Q: The target is a bacterial RNA polymerase alpha subunit C-terminal domain-containing protein.

Target sequence: MNSAKEHILSGSSFKTVISPGIRKALVEFWGSEKIVEQPEILADLGPDSISRINRIGRKSLQQIALALDSFGYIDSSHLWLLKRNNGKN

Starting antibody Fv, numbered sequentially along its heavy (H:) and light (L:) chains: VH: EVQLVESGGGLVQPGGSLRLSCAASGFTYSVPKTHWVRKAPGKGLEWVARITHHRGKTRYADSVKGRFTISADTSKNTAYLQMNSLRAEDTAVYYCSRDDVFNGPALLYWGQGTLVTVSS VL: DIQMTQSPSSLSASVGDRVTITCRASQDIYDALAWYQEKPGKAPKLLIYSADNLESGVPSRFSGSRSGTDFTLTISSLQPEDFATYYCQQDFTSVYTFGQGTKVEIK

Predicted starting complex, target first:
């Protein structure tokens, strides 16, 4: 039944792929689990806003971008991360 | 043990159609993107198409736009490449490939390929 | 529409030689470049990702480097099993492109 398994519960979603530490930081910032259940929120906030979240460093931001890319919420993790360049790095 | 297995290759006349399949097994996390890459005789690798499994977003090389359609069935852990209006220059070994969510968008996993021959 | 220009198209070298293959992107792609090895009758194999990261299980004689839009794959001491064709590939955009390939022939 569940090897290739239940596509809804395949164990692969944005929420399940990001590390527990990243998930905790995002939920603390947002005030609810919706930020990881509806990752469109993160895609729309953009990398500048997300980079300012407590306990979200450069590595965590890259992992968020890659997950957003992999699940189709953004077109390219590389291009999305460049939106941090608002005149400085 | 991670495995990608292509099938559906064969001989087809110009203007014909063929559907390739890419069956995946052994992944502990669903890898949400599948790519098709081809190698024509005497030529290099050419990226063809990609799909994100969860949102169904597709991208195509200009050489195949309008003729090829990539799709996926996540319940079967299988991706497909529908090839229509085939031309002699589409003759190639077709590989499916998947990236790794954790290590970036590079093409880490590859099948052994399936041969498509477009000939009169 | 990012073009990847690879050179040389082929080379011959002896076992033990240092081999260098270059790849140039038509625009800035930052570190979004991968290198692949292809042997006859086998699927391509990822060697290097993100310009200079060695994939797990790939021998340490392989390395990658970047200078601007110029990328280099180096084999520090060529082995008989390194006879193959090598490709660079950009993954900066969602439309991937490969270089033309470099065939490495042993002596």
């Amino acid at each position: 039944m569940n090897s290739a398994k239940e596509h809804i519960l395949s164990g692969s979603s944005f929420k399940t792929v990001i590390s527990p530490g990243i998930r905790k930081a995002l939920v603390e910032f947002w005030g609810s689990e919706k930020i990881v259940e509806q990752p469109e929120i993160l895609a729309d906030l953009g990398p500048d806003s997300i980079s300012r979240i407590n306990r979200i460093g450069r590595k965590s931001l890259q992992q968020i971008a890659l997950a957003l890319d992999s699940f189709g919420y953004i077109d390219s993790s590389h291009l999305w991360l460049l939106k941090r360049n608002n005149g400085k790095n | 043990e991670v495995q990608l297995v292509e099938s559906g290759g064969g001989l087809v006349q110009p203007g014909g159609s063929l559907r390739l399949s890419c069956a995946a097994s052994g992944f502990t996390y669903s890898v949400p993107k599948t790519h098709w890459v081809r190698k024509a005789p005497g030529k290099g690798l050419e990226w063809v198409a990609r799909i994100t499994h969860h949102r169904g977003k597709t991208r195509y090389a200009d050489s195949v736009k309008g003729r090829f359609t990539i799709s996926a069935d996540t319940s079967k852990n299988t991706a497909y490449l529908q090839m229509n209006s085939l031309r002699a220059e589409d003759t190639a070994v077709y590989y499916c490939s998947r990236d790794d969510v954790f290590n970036g968008p590079a093409l880490l996993y590859w099948g052994q390929g399936t041969l498509v021959t477009v000939s009169s | 529409d990012i073009q990847m220009t690879q050179s040389p198209s082929s080379l011959s070298a002896s076992v033990g030689d240092r081999v260098t293959i270059t790849c140039r992107a038509s625009q800035d792609i930052y570190d979004a470049l991968a290198w692949y090895q292809e042997k006859p009758g086998k699927a391509p194999k990822l060697l290097i990702y993100s310009a200079d990261n060695l994939e797990s299980g790939v021998p340490s004689r392989f390395s990658g480097s970047r200078s601007g839009t110029d990328f280099t794959l180096t084999i520090s001491s060529l082995q008989p099993e390194d006879f193959a064709t090598y490709y660079c590939q950009q993954d900066f955009t969602s439309v991937y492109t490969f270089g033309q390939g470099t065939k490495v022939e042993i002596k």

A: All structures and binding effects here are computed, not measured.

Q: Is phenylalanine in place of H:Gly104, with leucine in place of L:Asp31, neutral for binding?

A: Yes, it is predicted to be about neutral. H:104 only grazes target Leu66 either way, and L:31 gives up a faint contact with target His78. The pose shifts, bringing H:Pro105 against that histidine. The starting design remains the parent sequence.

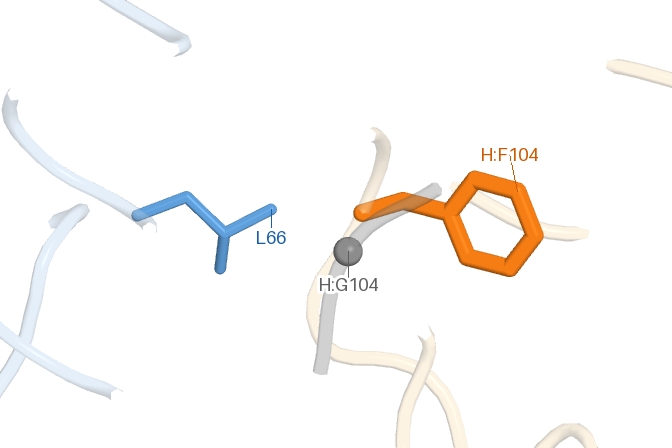
Phenylalanine in place of H:Gly104 near target Leu66, with the old residue gray, the new orange and the target blue. The close-ups each come from a single predicted structure, whose polar contacts are dashed; a bond that most other predictions lack is treated as absent in the text.

Q: Is a candidate with proline in place of H:Ser30 and glutamate in place of H:His54 worth synthesizing for tighter binding?

A: Likely yes, as predicted binding improves. H:30 goes from brushing target Ser12 to resting against target Ser13. H:54 trades contact with target Phe71 for a hydrogen bond to that same Ser13, whose hydroxyl suits a carboxylate partner. Both mutations enter the parent sequence.

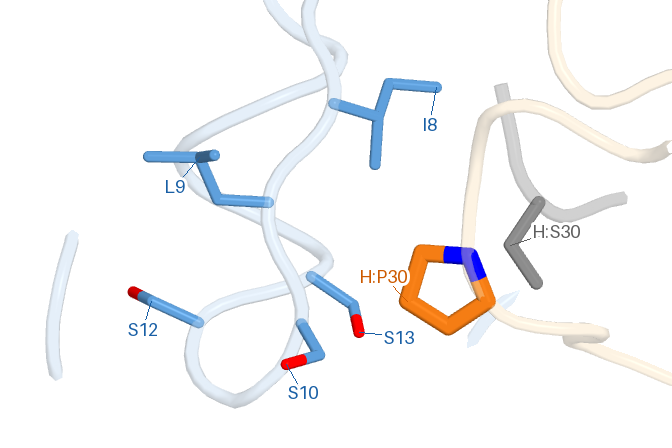
Proline in place of H:Ser30, near target Ser12 and Ser13.

Q: Does lysine in place of L:Ala32 disrupt association?

A: Yes, severely, in the prediction. Both residues lie against target His78, but with lysine, L:Asp91 loses its hydrogen bond to that histidine. A long, charged side chain probably disturbs a spot where a methyl group fits.

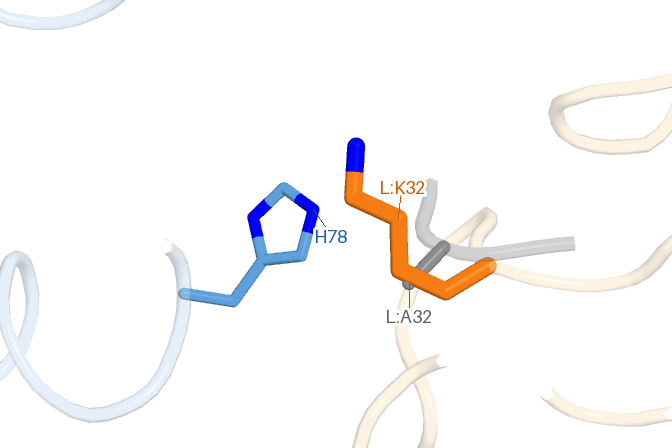
Lysine in place of L:Ala32, beside target His78.

Q: Is it neutral to put valine in place of H:Thr52, tyrosine in place of H:Phe102 and methionine in place of H:Asn103?

A: No, it is predicted to help. H:Val52 keeps contact with target Gly72 and adds target Phe71, a natural partner for a nonpolar side chain. H:102 stays against target Val17, exchanging a hydrogen bond from its own backbone to target Gln63 for one to the valine's backbone. H:103 still only skims target Leu66. Elsewhere, H:Arg55 and H:Val101 gain contact with target Phe71 and H:Lys57 bonds to target Gly72's backbone, while H:Pro32 leaves target Phe71 and H:Lys33 leaves target Ser70. No single mutation can take the credit, and all three carry forward.

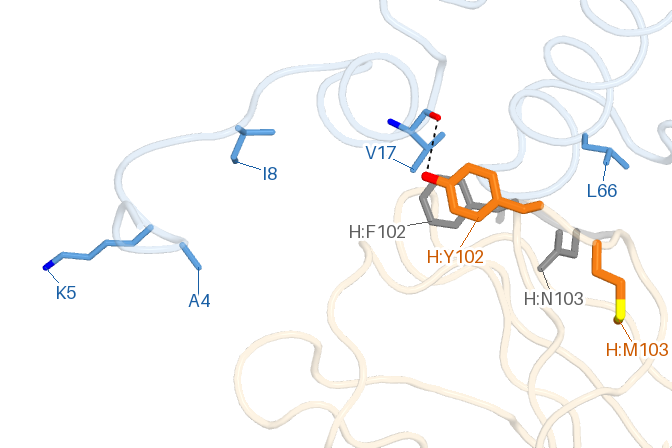
Tyrosine in place of H:Phe102 and methionine in place of H:Asn103, near target Val17 and Leu66.

Q: Is methionine in place of H:Tyr102, with histidine in place of L:Ser94, worth making?

A: No, it is expected to bind far worse. H:Met102 loses both the packing and the hydrogen bond at target Val17. L:His94 still meets target Asp75 but lacks serine's hydrogen bond, and that aspartate's salt bridge with H:Arg50 gives way to one with H:Lys57. Either mutation could be responsible.

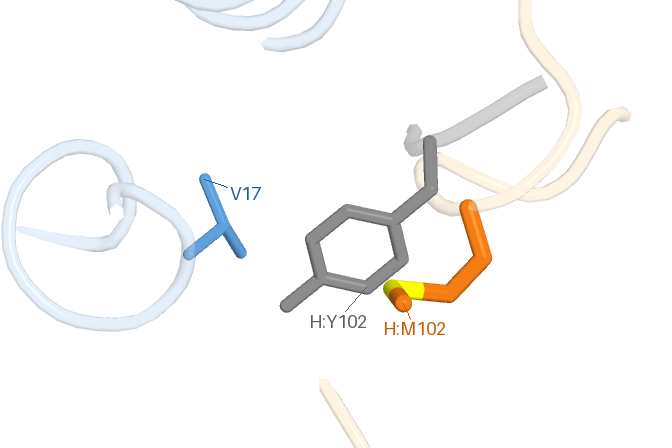
Methionine in place of H:Tyr102, with target Val17.

Q: Does lysine in place of H:Pro105 disrupt association?

A: No, modelled association is essentially unaffected. Proline only brushes target Leu66 and His78, and lysine finds no lasting partner, suggesting that this position contributes little. The parent sequence stays.

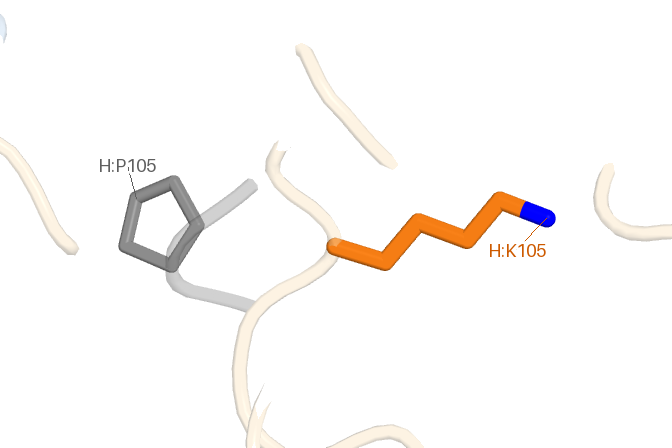
Lysine in place of H:Pro105, with the old binder overlaid on the new pose and no target residue close enough to draw.

Q: Are tyrosine in place of H:Arg55, phenylalanine in place of H:Tyr102 and leucine in place of L:Tyr30 neutral together?

A: No, they are predicted to be very detrimental. In the parent sequence, H:Arg55 forms a salt bridge with target Glu40, lies along target Phe71, Gly72 and Tyr73, and bonds to the glycine's backbone. H:Tyr102 holds target Val17, and L:Tyr30 meets target Leu82. The candidate cannot be placed reliably, so which contacts survive is unknown.

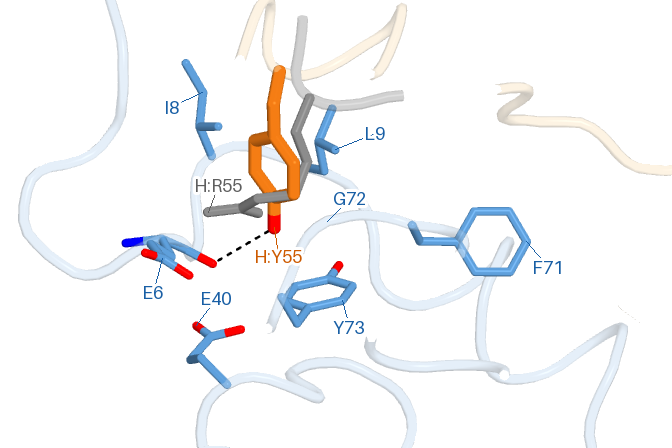
Tyrosine in place of H:Arg55, with target Glu40, Phe71, Gly72 and Tyr73.

Q: Would isoleucine in place of H:Val101 be worth synthesizing?

A: Probably not, since predicted binding looks unchanged. Both side chains nestle against target Val17, Ser70 and Phe71. This largely nonpolar patch seems to accept an extra carbon without rewarding it, and valine stays.

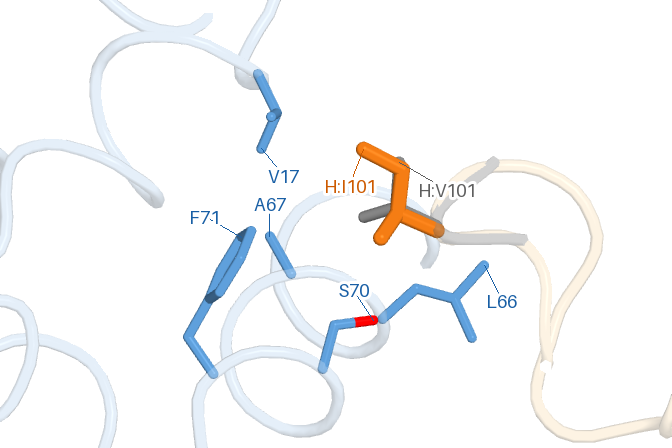
Isoleucine in place of H:Val101, among target Val17, Ser70 and Phe71.

Q: Does glutamine in place of H:Pro30 disrupt association?

A: Yes, computed binding weakens. In the current parent sequence, proline touches target Ser13, Thr16, Val17 and Phe71, whereas glutamine merely grazes target Ser12. The links from H:Glu54 to target Ser13 and H:Arg55 to target Glu40 also disappear, so the rigid ring may both fill this patch and position its neighbours.

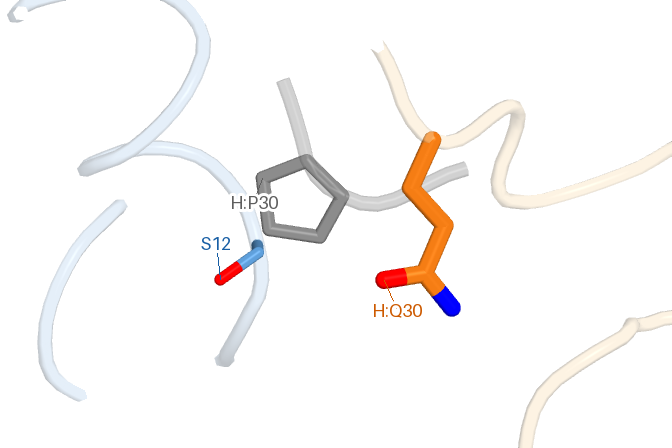
Glutamine in place of H:Pro30 near target Ser12, with the old binder overlaid.

Q: Is threonine in place of H:Glu54 a neutral change?

A: No, it is predicted to be detrimental. Glutamate hydrogen-bonds to target Ser13 and Tyr73, while threonine just leans on target Phe71, and H:Pro30 loses contact with target Ser13. The carboxylate's reach and two accepting oxygens probably matter.

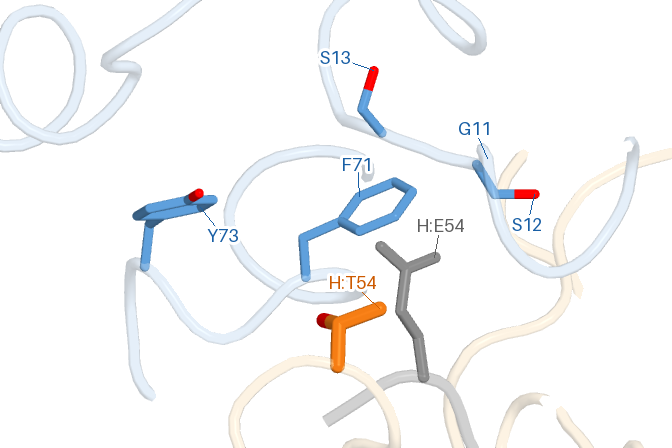
Threonine in place of H:Glu54, near target Ser13, Phe71 and Tyr73.

Q: Is a candidate with lysine in place of H:Pro30, leucine in place of H:Gly104 and phenylalanine in place of L:Tyr30 worth making?

A: No, its predicted binding is much weaker. H:Lys30 abandons proline's patch for target Ser12, H:Leu104 has no stable contact, and L:Phe30 keeps target Leu82. The pose shifts, separating H:Glu54 from target Ser13 and undoing the packing of H:Val101 and H:Tyr102 against target Val17. Losing proline plausibly contributes, though its share is not isolated.

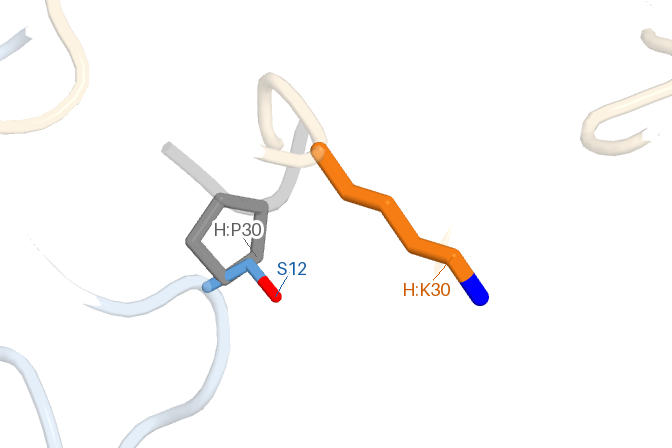
Lysine in place of H:Pro30 near target Ser12, with the old binder overlaid.

Q: Do histidine in place of H:Glu54 and phenylalanine in place of H:Tyr102 disrupt association?

A: Yes, the predicted loss is large. H:His54 rests against target Phe71 and Tyr73, and H:Phe102 against target Val17, but the hydrogen bonds from both positions vanish. Packing alone appears not to replace them.

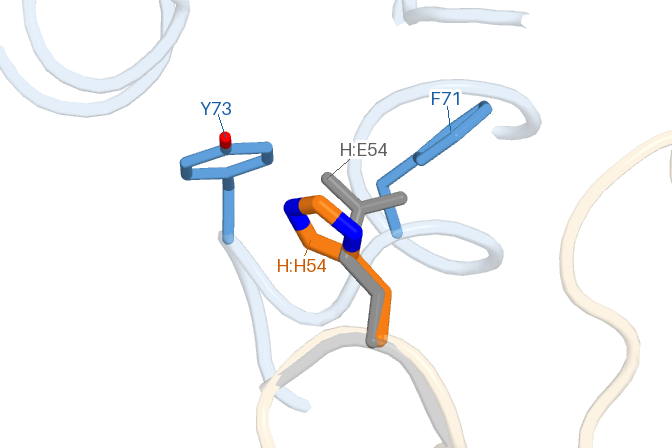
Histidine in place of H:Glu54 near target Phe71 and Tyr73, with the old binder overlaid.

Q: Are serine in place of H:Pro30, serine in place of H:Val101 and proline in place of L:Asp91 neutral?

A: No, modelled binding falls sharply. Neither serine maintains the packing around target Val17 and Phe71, and L:Pro91 lacks aspartate's hydrogen bond to target His78. The pose moves, breaking the links from H:Arg50 to target Asp75 and H:Glu54 to target Ser13. The three effects cannot be separated.

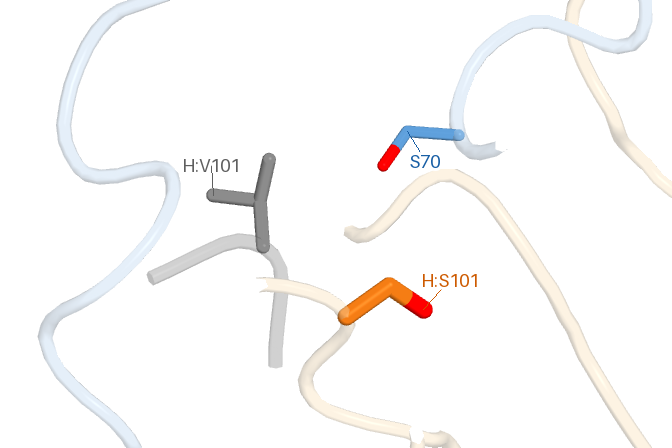
Serine in place of H:Val101 near target Ser70, with the old binder overlaid.

Q: Is proline in place of H:Arg55, with arginine in place of L:Asp31 and methionine in place of L:Ala32, worth synthesizing?

A: No, it is expected to bind far worse. Proline cannot form H:Arg55's salt bridge to target Glu40, and both light-chain mutations add bulk where the parent sequence meets target His78. These are only possible causes, because no dependable pose emerges.

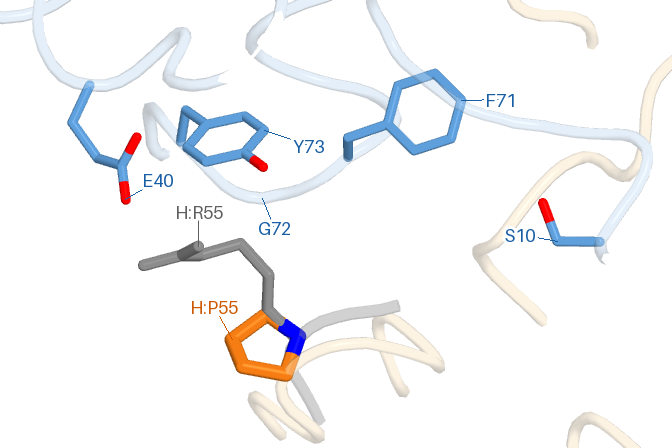
Proline in place of H:Arg55, with target Glu40, Phe71, Gly72 and Tyr73.

Q: Does glutamate in place of H:Pro32 disrupt association?

A: Yes, predicted association weakens. H:32 switches from target Ser70 to target Phe71, which loses its contact with H:Val101. A negative charge may be poorly suited to that nonpolar ring.

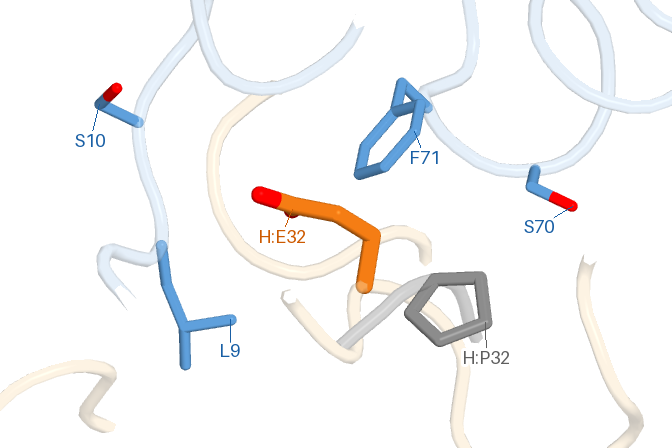
Glutamate in place of H:Pro32 near target Ser70 and Phe71, with the old binder overlaid.

Q: Is asparagine in place of H:Pro32 neutral for binding?

A: No, it is predicted to be beneficial. Asparagine keeps contact with target Ser70 and adds target Phe71. Shorter than glutamate and uncharged, it may fit against both more comfortably. This mutation is kept.

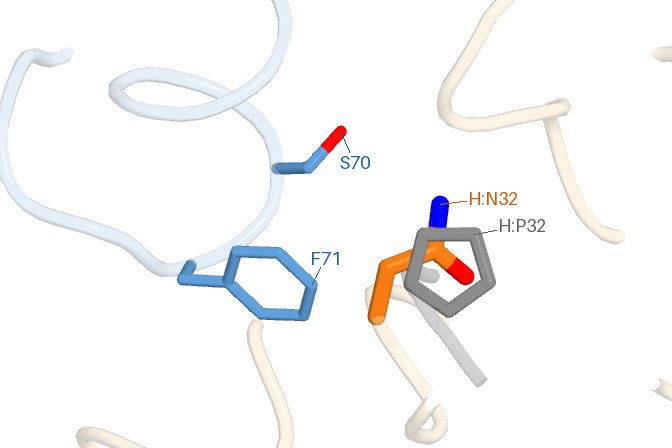
Asparagine in place of H:Pro32, near target Ser70 and Phe71.

Q: Which design is best overall?

A: The one with proline in place of H:Ser30, asparagine in place of H:Pro32, valine in place of H:Thr52, glutamate in place of H:His54, tyrosine in place of H:Phe102 and methionine in place of H:Asn103. It is predicted to bind far better than the start, with a confidently modelled interface.

Final sequence: VH: EVQLVESGGGLVQPGGSLRLSCAASGFTYPVNKTHWVRKAPGKGLEWVARIVHERGKTRYADSVKGRFTISADTSKNTAYLQMNSLRAEDTAVYYCSRDDVYMGPALLYWGQGTLVTVSS VL: DIQMTQSPSSLSASVGDRVTITCRASQDIYDALAWYQEKPGKAPKLLIYSADNLESGVPSRFSGSRSGTDFTLTISSLQPEDFATYYCQQDFTSVYTFGQGTKVEIK

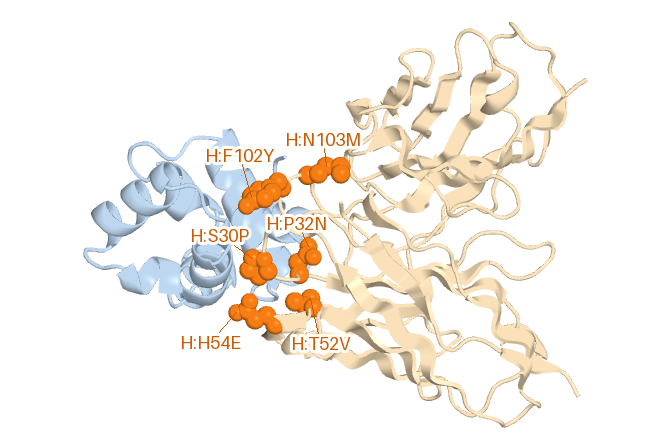
The final complex, with the target pale blue, the binder pale orange and side chains that differ from the start as orange spheres.

Q: What does this target want from a binder?

A: The predictions favor compact, uncharged side chains around target Phe71: H:Pro30, H:Asn32, H:Val52, and valine or isoleucine at H:101. Alongside these, they favor H:Glu54 hydrogen-bonding to target Ser13 and H:Tyr102 against target Val17. Neither H:Val52 nor H:Tyr102 is tested alone, and the tyrosine's hydrogen bond to target Val17 is absent from the final model, where its backbone bonds to target Gln63.

Positive side chains meet the target's acids, with H:Lys33 at target Asp69, H:Arg55 at target Glu40 and H:Arg59 at target Asp75. The light chain supplies small L:Ala32 and hydrogen-bonding L:Asp91 at target His78, L:Ser94 at target Asp75, and aromatic L:Tyr30 and L:Phe92 against target Leu82.

The predictions disfavor replacing H:Pro30 or H:Glu54, or putting glutamate at H:32 or lysine at L:32. Combinations that remove H:Arg55 or H:Tyr102 also fare badly, and the larger side chains tried at H:104 and H:105 bring no predicted gain.